User: A phenylalanine on a helix sits at the centre of this site on the target, a regulator protein from Paenibacillaceae.

The target sequence is: MARLLIVDDAAFTRRMLTDMLSGQHEICGEASNGLEAIEQYKRLKPDIVTMDITMPVMHGIEAMREILNYDEEAKVLILSAIGHRQKVLEAMQTGASDFVIKPFQKEQILDAVSRLV

The starting minibinder, 73 residues long, is: DEIDRVFARLYQLYQRLYAGDASVFQQLRDLADRYRDDPEIYELVSSAWDEVEEEGRENSPELYRELQRVRNQ

Modelled complex:
């Protein structure tokens, strides 16, 4: 069981991830943008962050970089659309732990999270 | 309760998008129209619409074209 911070600007997606993951893990917080994600990371010290890299206010990659600057052991699972291959590569080069492509099924996200526990 | 049922419907539509079903856009619009006077459910539906729209715009000309057709009705 891990403590998860879910970062996505869409209420539907945060609800979906919560429903998929809460049977196995604790959802310790949510954030709807990159700045909030950094604040929540520092406050909550989650084991894993799921991060949407296309959020409009602050890109998820930028937020992830700031989190990794704060805590180099941070485990960040990237969520991305199919057409964002270069952003996924950039995120992995920056230090993301793994990624999942949208749209995804419960098994895919659970497996990805489990590999990082 | 009704928001839980709407969420379950939205999840089914999301799964069908994953399978390539462009009729998802019209069904999302129908849900938004149905619940436009319920702020909590409408927010849930509209955020699902926005997520699906972004996926269509970025990843599939066919889905984007269907999105534009539904939007222009």
């Amino acid at each position: 069981m891990a403590r998860l911070l879910i970062v996505d600007d869409a209420a539907f997606t945060r609800r979906m991830l919560t429903d998929m993951l809460s049977g196995q893990h604790e959802i310790c917080g949510e954030a709807s943008n990159g700045l909030e994600a950094i604040e929540q990371y520092k406050r909550l010290k989650p084991d894993i962050v799921t991060m949407d890299i296309t959020m409009p206010v602050m890109h998820g990659i930028e937020a992830m970089r700031e989190i990794l600057n704060y805590d180099e052991e941070a485990k960040v699972l990237i969520l991305s659309a199919i057409g964002h291959r270069q952003k996924v590569l950039e995120a992995m080069q920056t230090g993301a732990s793994d990624f999942v492509i949208k749209p995804f099924q419960k098994e895919q996200i659970l497996d990805a999270v489990s590999r990082l526990v | 309760d009704e928001i839980d049922r709407v969420f379950a419907r939205l999840y089914q539509l999301y799964q069908r998008l994953y399978a390539g079903d462009a009729s998802v856009f019209q069904q999302l619009r129908d849900l938004a129209d149905r619940y436009r006077d319920d702020p909590e459910i409408y927010e849930l539906v509209s955020s699902a619409w926005d997520e699906v729209e972004e996926e269509g715009r970025e990843n599939s000309p066919e889905l984007y074209r269907e999105l534009q057709r539904v939007r222009n009705q």

How do they meet?

Model: Binder helices 1 and 3 flank that residue, the target's Phe12. Every structure and every change in binding described here is computed, and none is measured. Each round is compared with the parent sequence, the best design so far, and edits carry forward only when they improve on it.

User: If Y14F/E55W goes into the binder, is the modelled complex more or less stable?

Model: Binder Tyr14, in helix 1, rests against the target's Phe12, Met16 and Pro103 and hydrogen-bonds to its Phe104 backbone. Binder Glu55, in helix 3, touches target Ala81 and Lys102. The edited complex is predicted to be about equally stable. The new Phe14 keeps only Phe12, while Trp55 meets Pro103. A loss at one position could be masking a gain at the other.

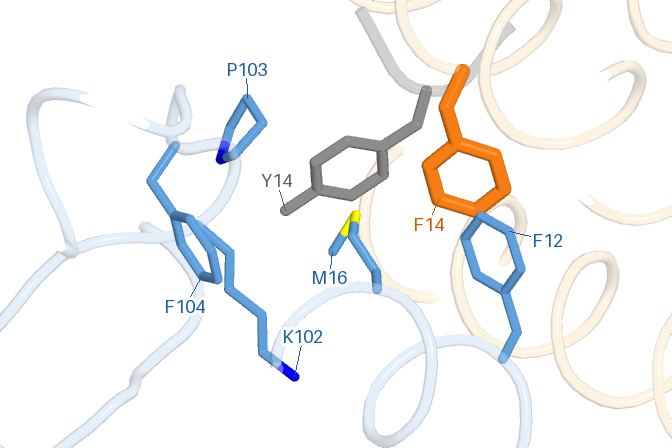
Y14F is shown with the old side chain gray, the new one orange, and target Phe12, Met16, Pro103 and Phe104 blue. Each close-up shows one of several predicted models, with close polar atoms joined by dashes; only those that persist from model to model count as bonds in the text.

User: Is the Y11F version expected to be a better binder than the parent sequence?

Model: Binder Tyr11, in helix 1, lies against the target's Met16 and Met20. The two versions are on par in the prediction. Phenylalanine keeps both contacts, suggesting that the hydroxyl adds little.

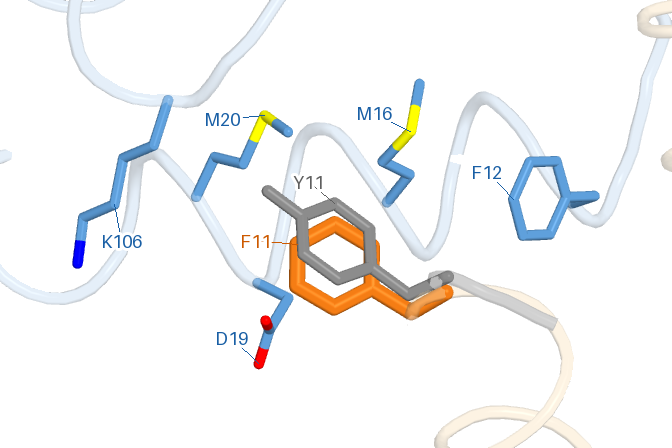
Y11F is shown with target Phe12, Met16 and Met20.

User: Does V52M make this a better binder in the predictions?

Model: Binder Val52, in helix 3, has no consistent contact with the target. The edit does improve predicted binding, so V52M joins the parent sequence. Met52 reaches target Phe12, and its longer, flexible side chain probably helps bury that ring. Binder Glu51 also loses an unfavorable approach to target Asp9.

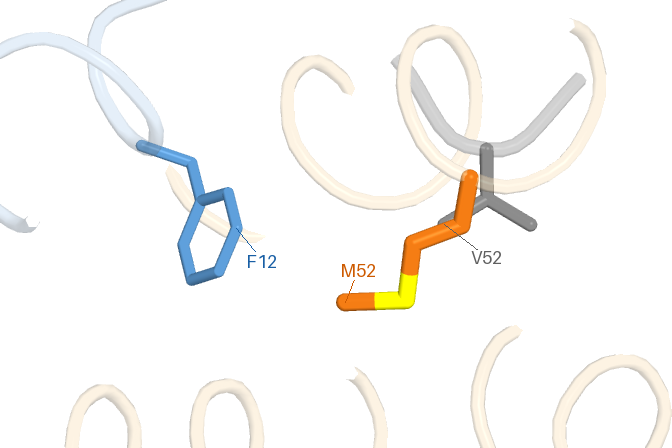
V52M is shown with target Phe12.

User: With Y14A, is the binder predicted to hold the target more firmly?

Model: Binder Tyr14 spans the target's Phe12, Met16 and Pro103 and bonds to its Phe104 backbone. The variant is expected to hold far less firmly. Alanine only grazes Phe12, and binder Met52 loses that ring too, among other shifts along helix 3. Since phenylalanine is tolerated here alongside E55W, the missing aromatic bulk is the likely cause.

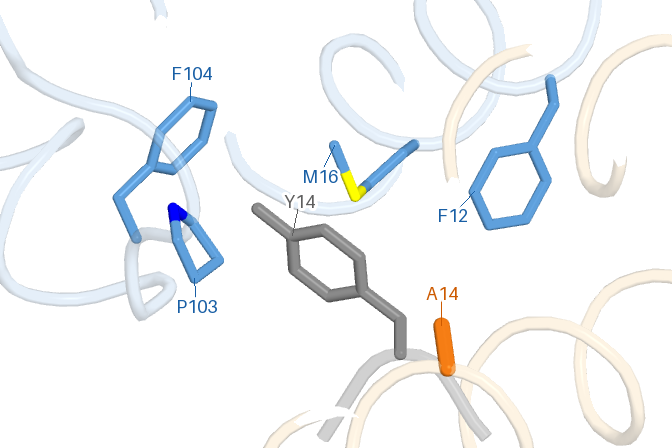
Y14A is shown with target Phe12, Met16, Pro103 and Phe104.

User: How does L44K look for computed binding?

Model: Binder Leu44, in helix 3, sits against the target's Ala11 and Phe12. The edit looks very poor, with predicted binding deteriorating sharply. No reliable bound arrangement emerges, so the lysine's contacts are unknown. Burying a charge against this nonpolar patch is plausibly too costly.

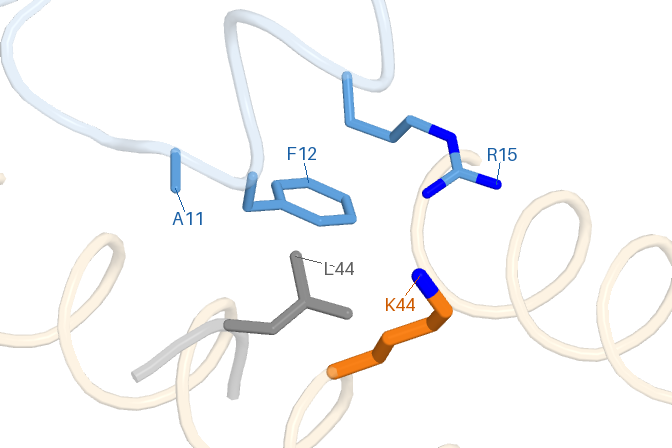
L44K is shown with target Ala11, Phe12 and Arg15.

User: Would F7I/L63F make the predicted complex more or less stable?

Model: Binder Phe7, in helix 1, covers the target's Phe12, Arg15, Met16 and Asp19, while Leu63 in binder helix 4 makes no lasting contact. The modelled complex is far less stable. Ile7 retains only Arg15, Phe63 stays off the target, and binder Leu44 loses Phe12. The loss of the broad ring at position 7 is the likelier cause, though this round cannot separate the edits.

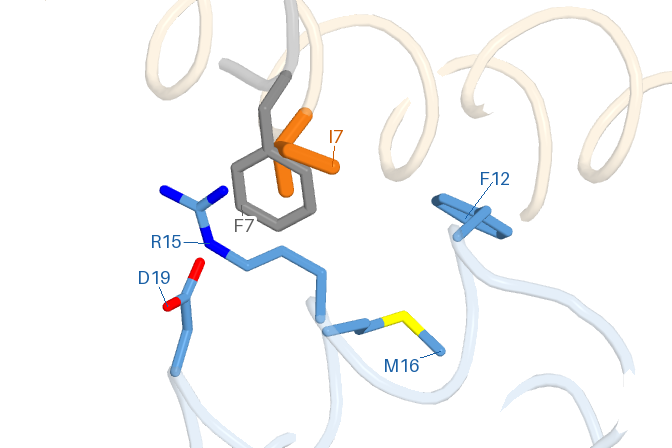
F7I is shown with target Phe12, Arg15, Met16 and Asp19.

User: Is the S47M version predicted to bind better than the parent sequence?

Model: Binder Ser47, in helix 3, touches the target's Ala10 and hydrogen-bonds to the backbone of its Ala11 and Phe12. This version is predicted to be a much poorer binder. It cannot be placed on the target with confidence. Methionine lacks the hydroxyl and is probably too large to sit so near the backbone.

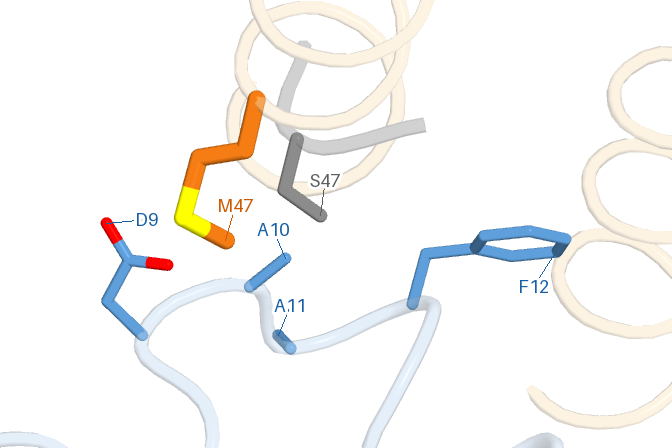
S47M is laid onto the parent sequence's pose beside target Ala10, Ala11 and Phe12.

User: Is E55Y expected to improve the binder?

Model: Binder Glu55 now touches the target's Lys102 and Pro103. Yes, computed binding improves, and E55Y is carried forward with V52M. Tyr55 lies against Pro103, and aromatic rings often pair well with proline, which may explain the gain. Tryptophan reaches the same proline in the earlier paired edit, where Y14F may hide a benefit. Elsewhere, binder Gln15 gains a hydrogen bond to target Gln105, while binder Glu54 loses one to target His84.

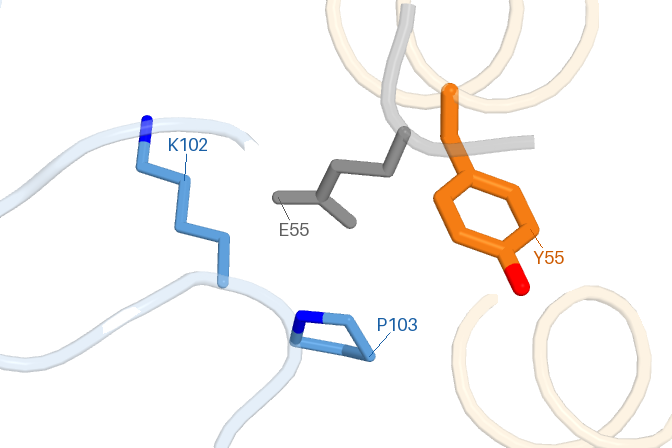
E55Y is shown with target Lys102 and Pro103.

User: Is Y11M expected to give a firmer hold on the target?

Model: Binder Tyr11 still rests on the target's Met16 and Met20. The predicted hold is about as firm as before. Met11 keeps Met16 and trades Met20 for Phe12. With tyrosine, phenylalanine and methionine performing alike, a sizeable, mostly nonpolar side chain seems sufficient.

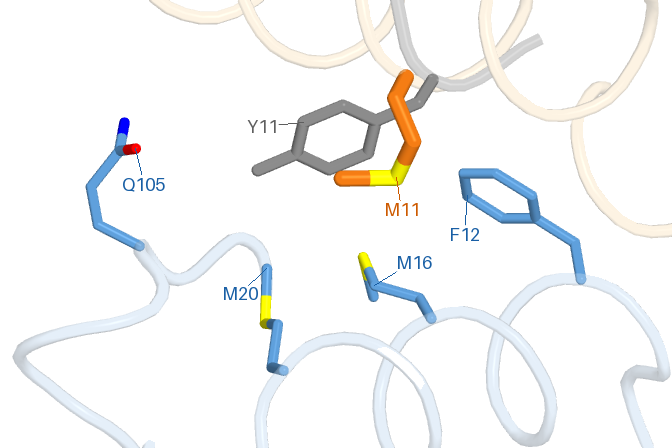
Y11M is shown with target Phe12, Met16 and Met20.

User: What is the outlook for predicted binding with D4P?

Model: Binder Asp4, early in helix 1, forms a salt bridge with the target's Arg15. The outlook is poor, as modelled binding weakens. Proline makes only glancing contact with Arg15. The lost charge pair probably matters, and proline may also disturb the helix.

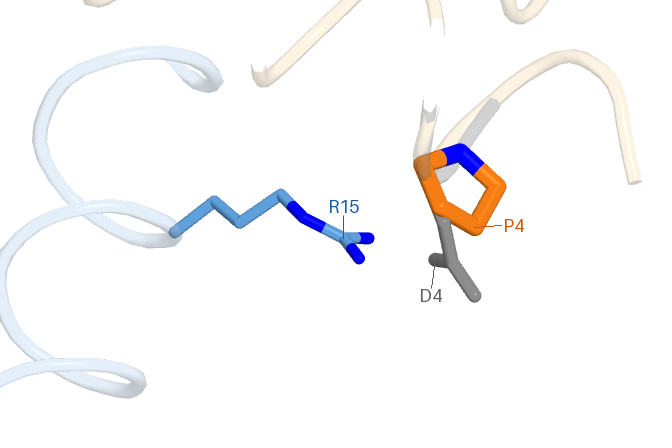
D4P is shown with target Arg15.

User: With S47Y in the binder, is the computed complex more or less stable?

Model: Binder Ser47 nestles against the target's Ala10 and Ala11, bonding to the backbone of Ala11 and Phe12. The complex is predicted to be far less stable. As with methionine, there is no trustworthy bound structure. Tyrosine has a hydroxyl, but carries it at the end of a bulky ring, so small size appears to matter here.

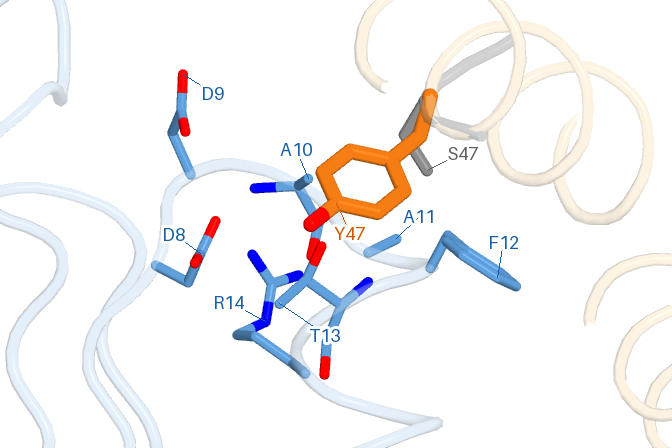
S47Y is laid onto the parent sequence's pose beside target Asp9, Ala10, Ala11 and Phe12.

User: Is the E54M version predicted to be better than the parent sequence?

Model: Binder Glu54, in helix 3, touches the target's Ala81. No, the two are level in predicted binding. Methionine touches the same alanine, which suggests that the charge here contributes little.

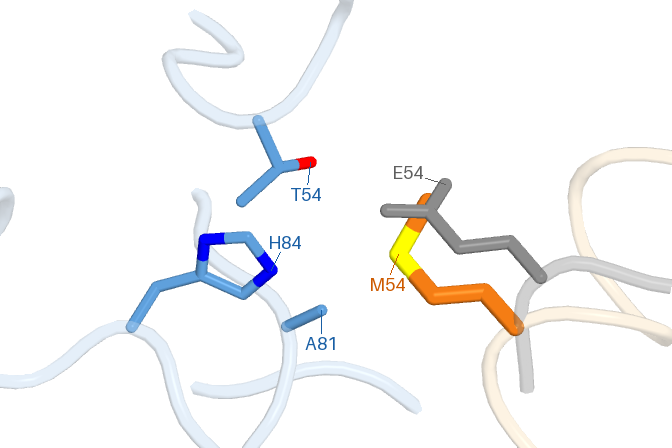
E54M is shown with target Thr54, Ala81 and His84.

User: Is Y18W expected to make it a better binder?

Model: Binder Tyr18, in helix 1, leans on the target's Pro103. No, computed binding is much the same. Tryptophan also meets Pro103, while binder Gln15 loses its hydrogen bond to target Gln105. The larger ring finds no new partner, which may be why it adds nothing.

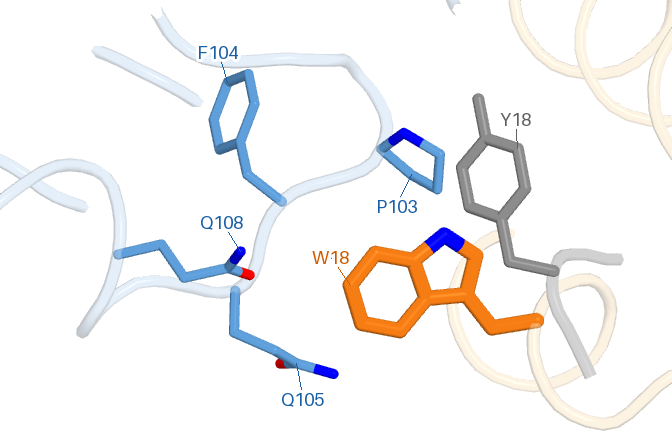
Y18W is shown with target Pro103 and Gln105.

User: Would the modelled binder grip more firmly with L10F?

Model: Binder Leu10, in helix 1, sits against the target's Phe12. No, the expected grip is far weaker. Phe10 still touches Phe12, so the contacts alone do not explain the drop. One possibility is that a rigid ring crowds a space that fits leucine.

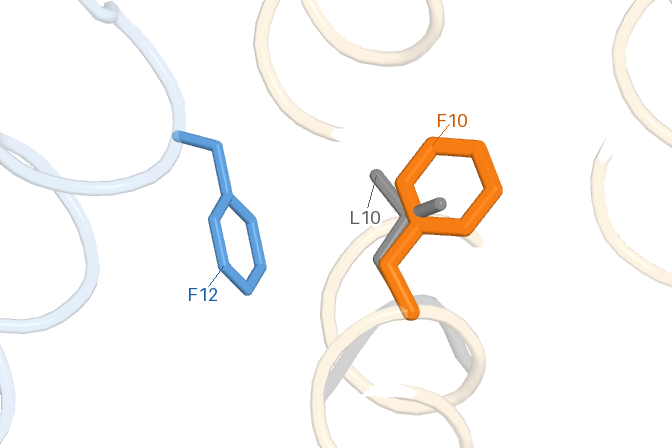
L10F is shown with target Phe12.

User: How does Y18L/E51V look for computed binding?

Model: Binder Tyr18 touches the target's Pro103. Binder Glu51, in helix 3, touches target Ala10, hydrogen-bonds to Thr13 and forms a salt bridge with Lys102, but also lies near the target's acidic Asp8, Asp9 and Asp52. The pair looks promising: predicted binding improves, and both edits enter the parent sequence. Leu18 keeps Pro103 and Val51 meets Phe12, although binder Gln15 loses its bond to target Gln105. Relief from charge repulsion and added nonpolar contact plausibly outweigh the lost polar bonds, but neither edit is tested alone.

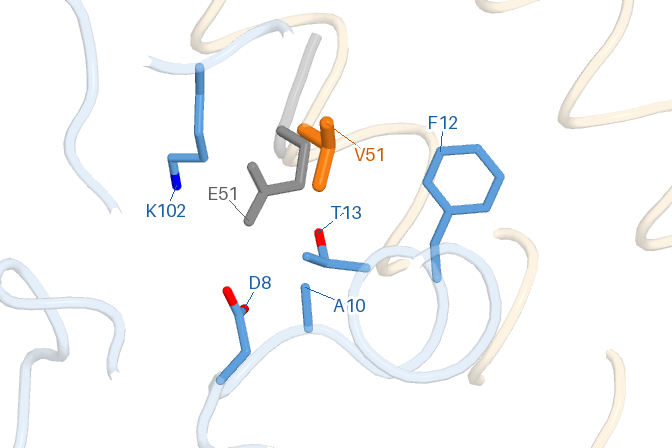
E51V is shown with target Asp8, Ala10, Phe12, Thr13 and Lys102.

User: If F7E goes in, does the modelled complex become more or less stable?

Model: Binder Phe7 still stretches across the target's Phe12, Arg15, Met16 and Asp19. The computed complex becomes far less stable. Glutamate forms a salt bridge with Arg15, but gives up Phe12 and Met16 and brings a negative charge near Asp19. Isoleucine loses the same nonpolar contacts, so the ring's coverage is probably what counts.

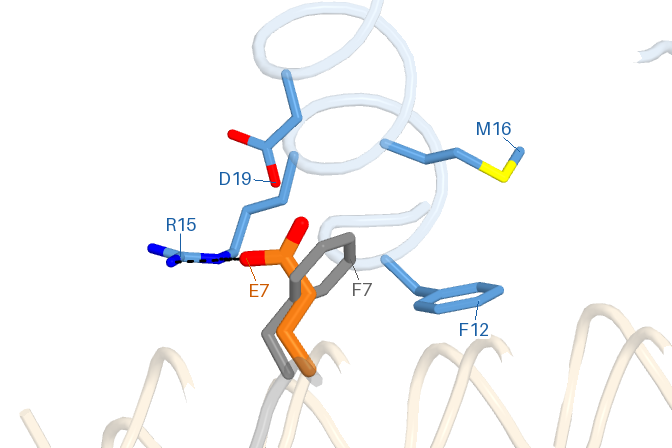
F7E is shown with target Phe12, Arg15, Met16 and Asp19.

User: Which design comes out best overall?

Model: It carries Y18L/E51V/V52M/E55Y and is predicted to bind far better than the start, with a confidently modelled interface. Binder Met52 has no consistent target contact in that structure, so its contact with Phe12 may not be the whole reason for its benefit.

The sequence is: DEIDRVFARLYQLYQRLLAGDASVFQQLRDLADRYRDDPEIYELVSSAWDVMEEYGRENSPELYRELQRVRNQ

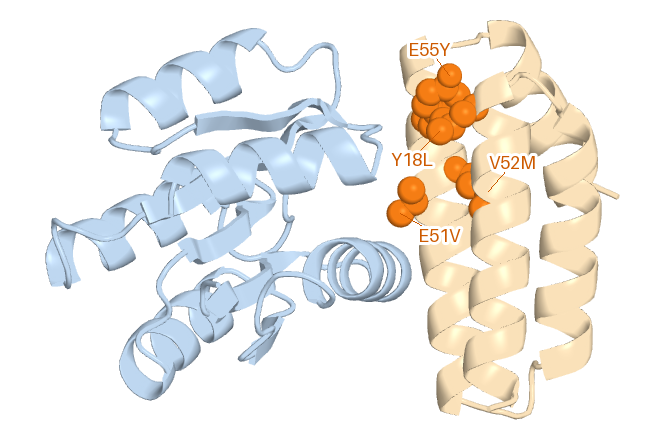
The final complex has the target in pale blue and the binder in pale orange, with side chains that differ from the start as orange spheres.

User: What does this target want from a binder?

Model: The predictions favor a snug nonpolar enclosure for the target's Phe12 and Met16. On the binder, that means aromatic rings at positions 7 and 14, leucines at 10 and 44, and a sizeable, mostly nonpolar residue at 11, with Ala48 and Val51 also lining Phe12. They favor a small serine at 47 to bond with the target's backbone, and an aspartate at 4 to pair with its Arg15. Against target Pro103, tyrosine suits binder position 55, while 18 accepts aromatic rings or, alongside E51V, leucine. Position 54 takes glutamate or methionine equally well.

They disfavor bulk at 47, phenylalanine at 10, lysine at 44, proline at 4 and the loss of either ring at 7 or 14. An acid at 51, facing the target's cluster of aspartates, is probably also best avoided.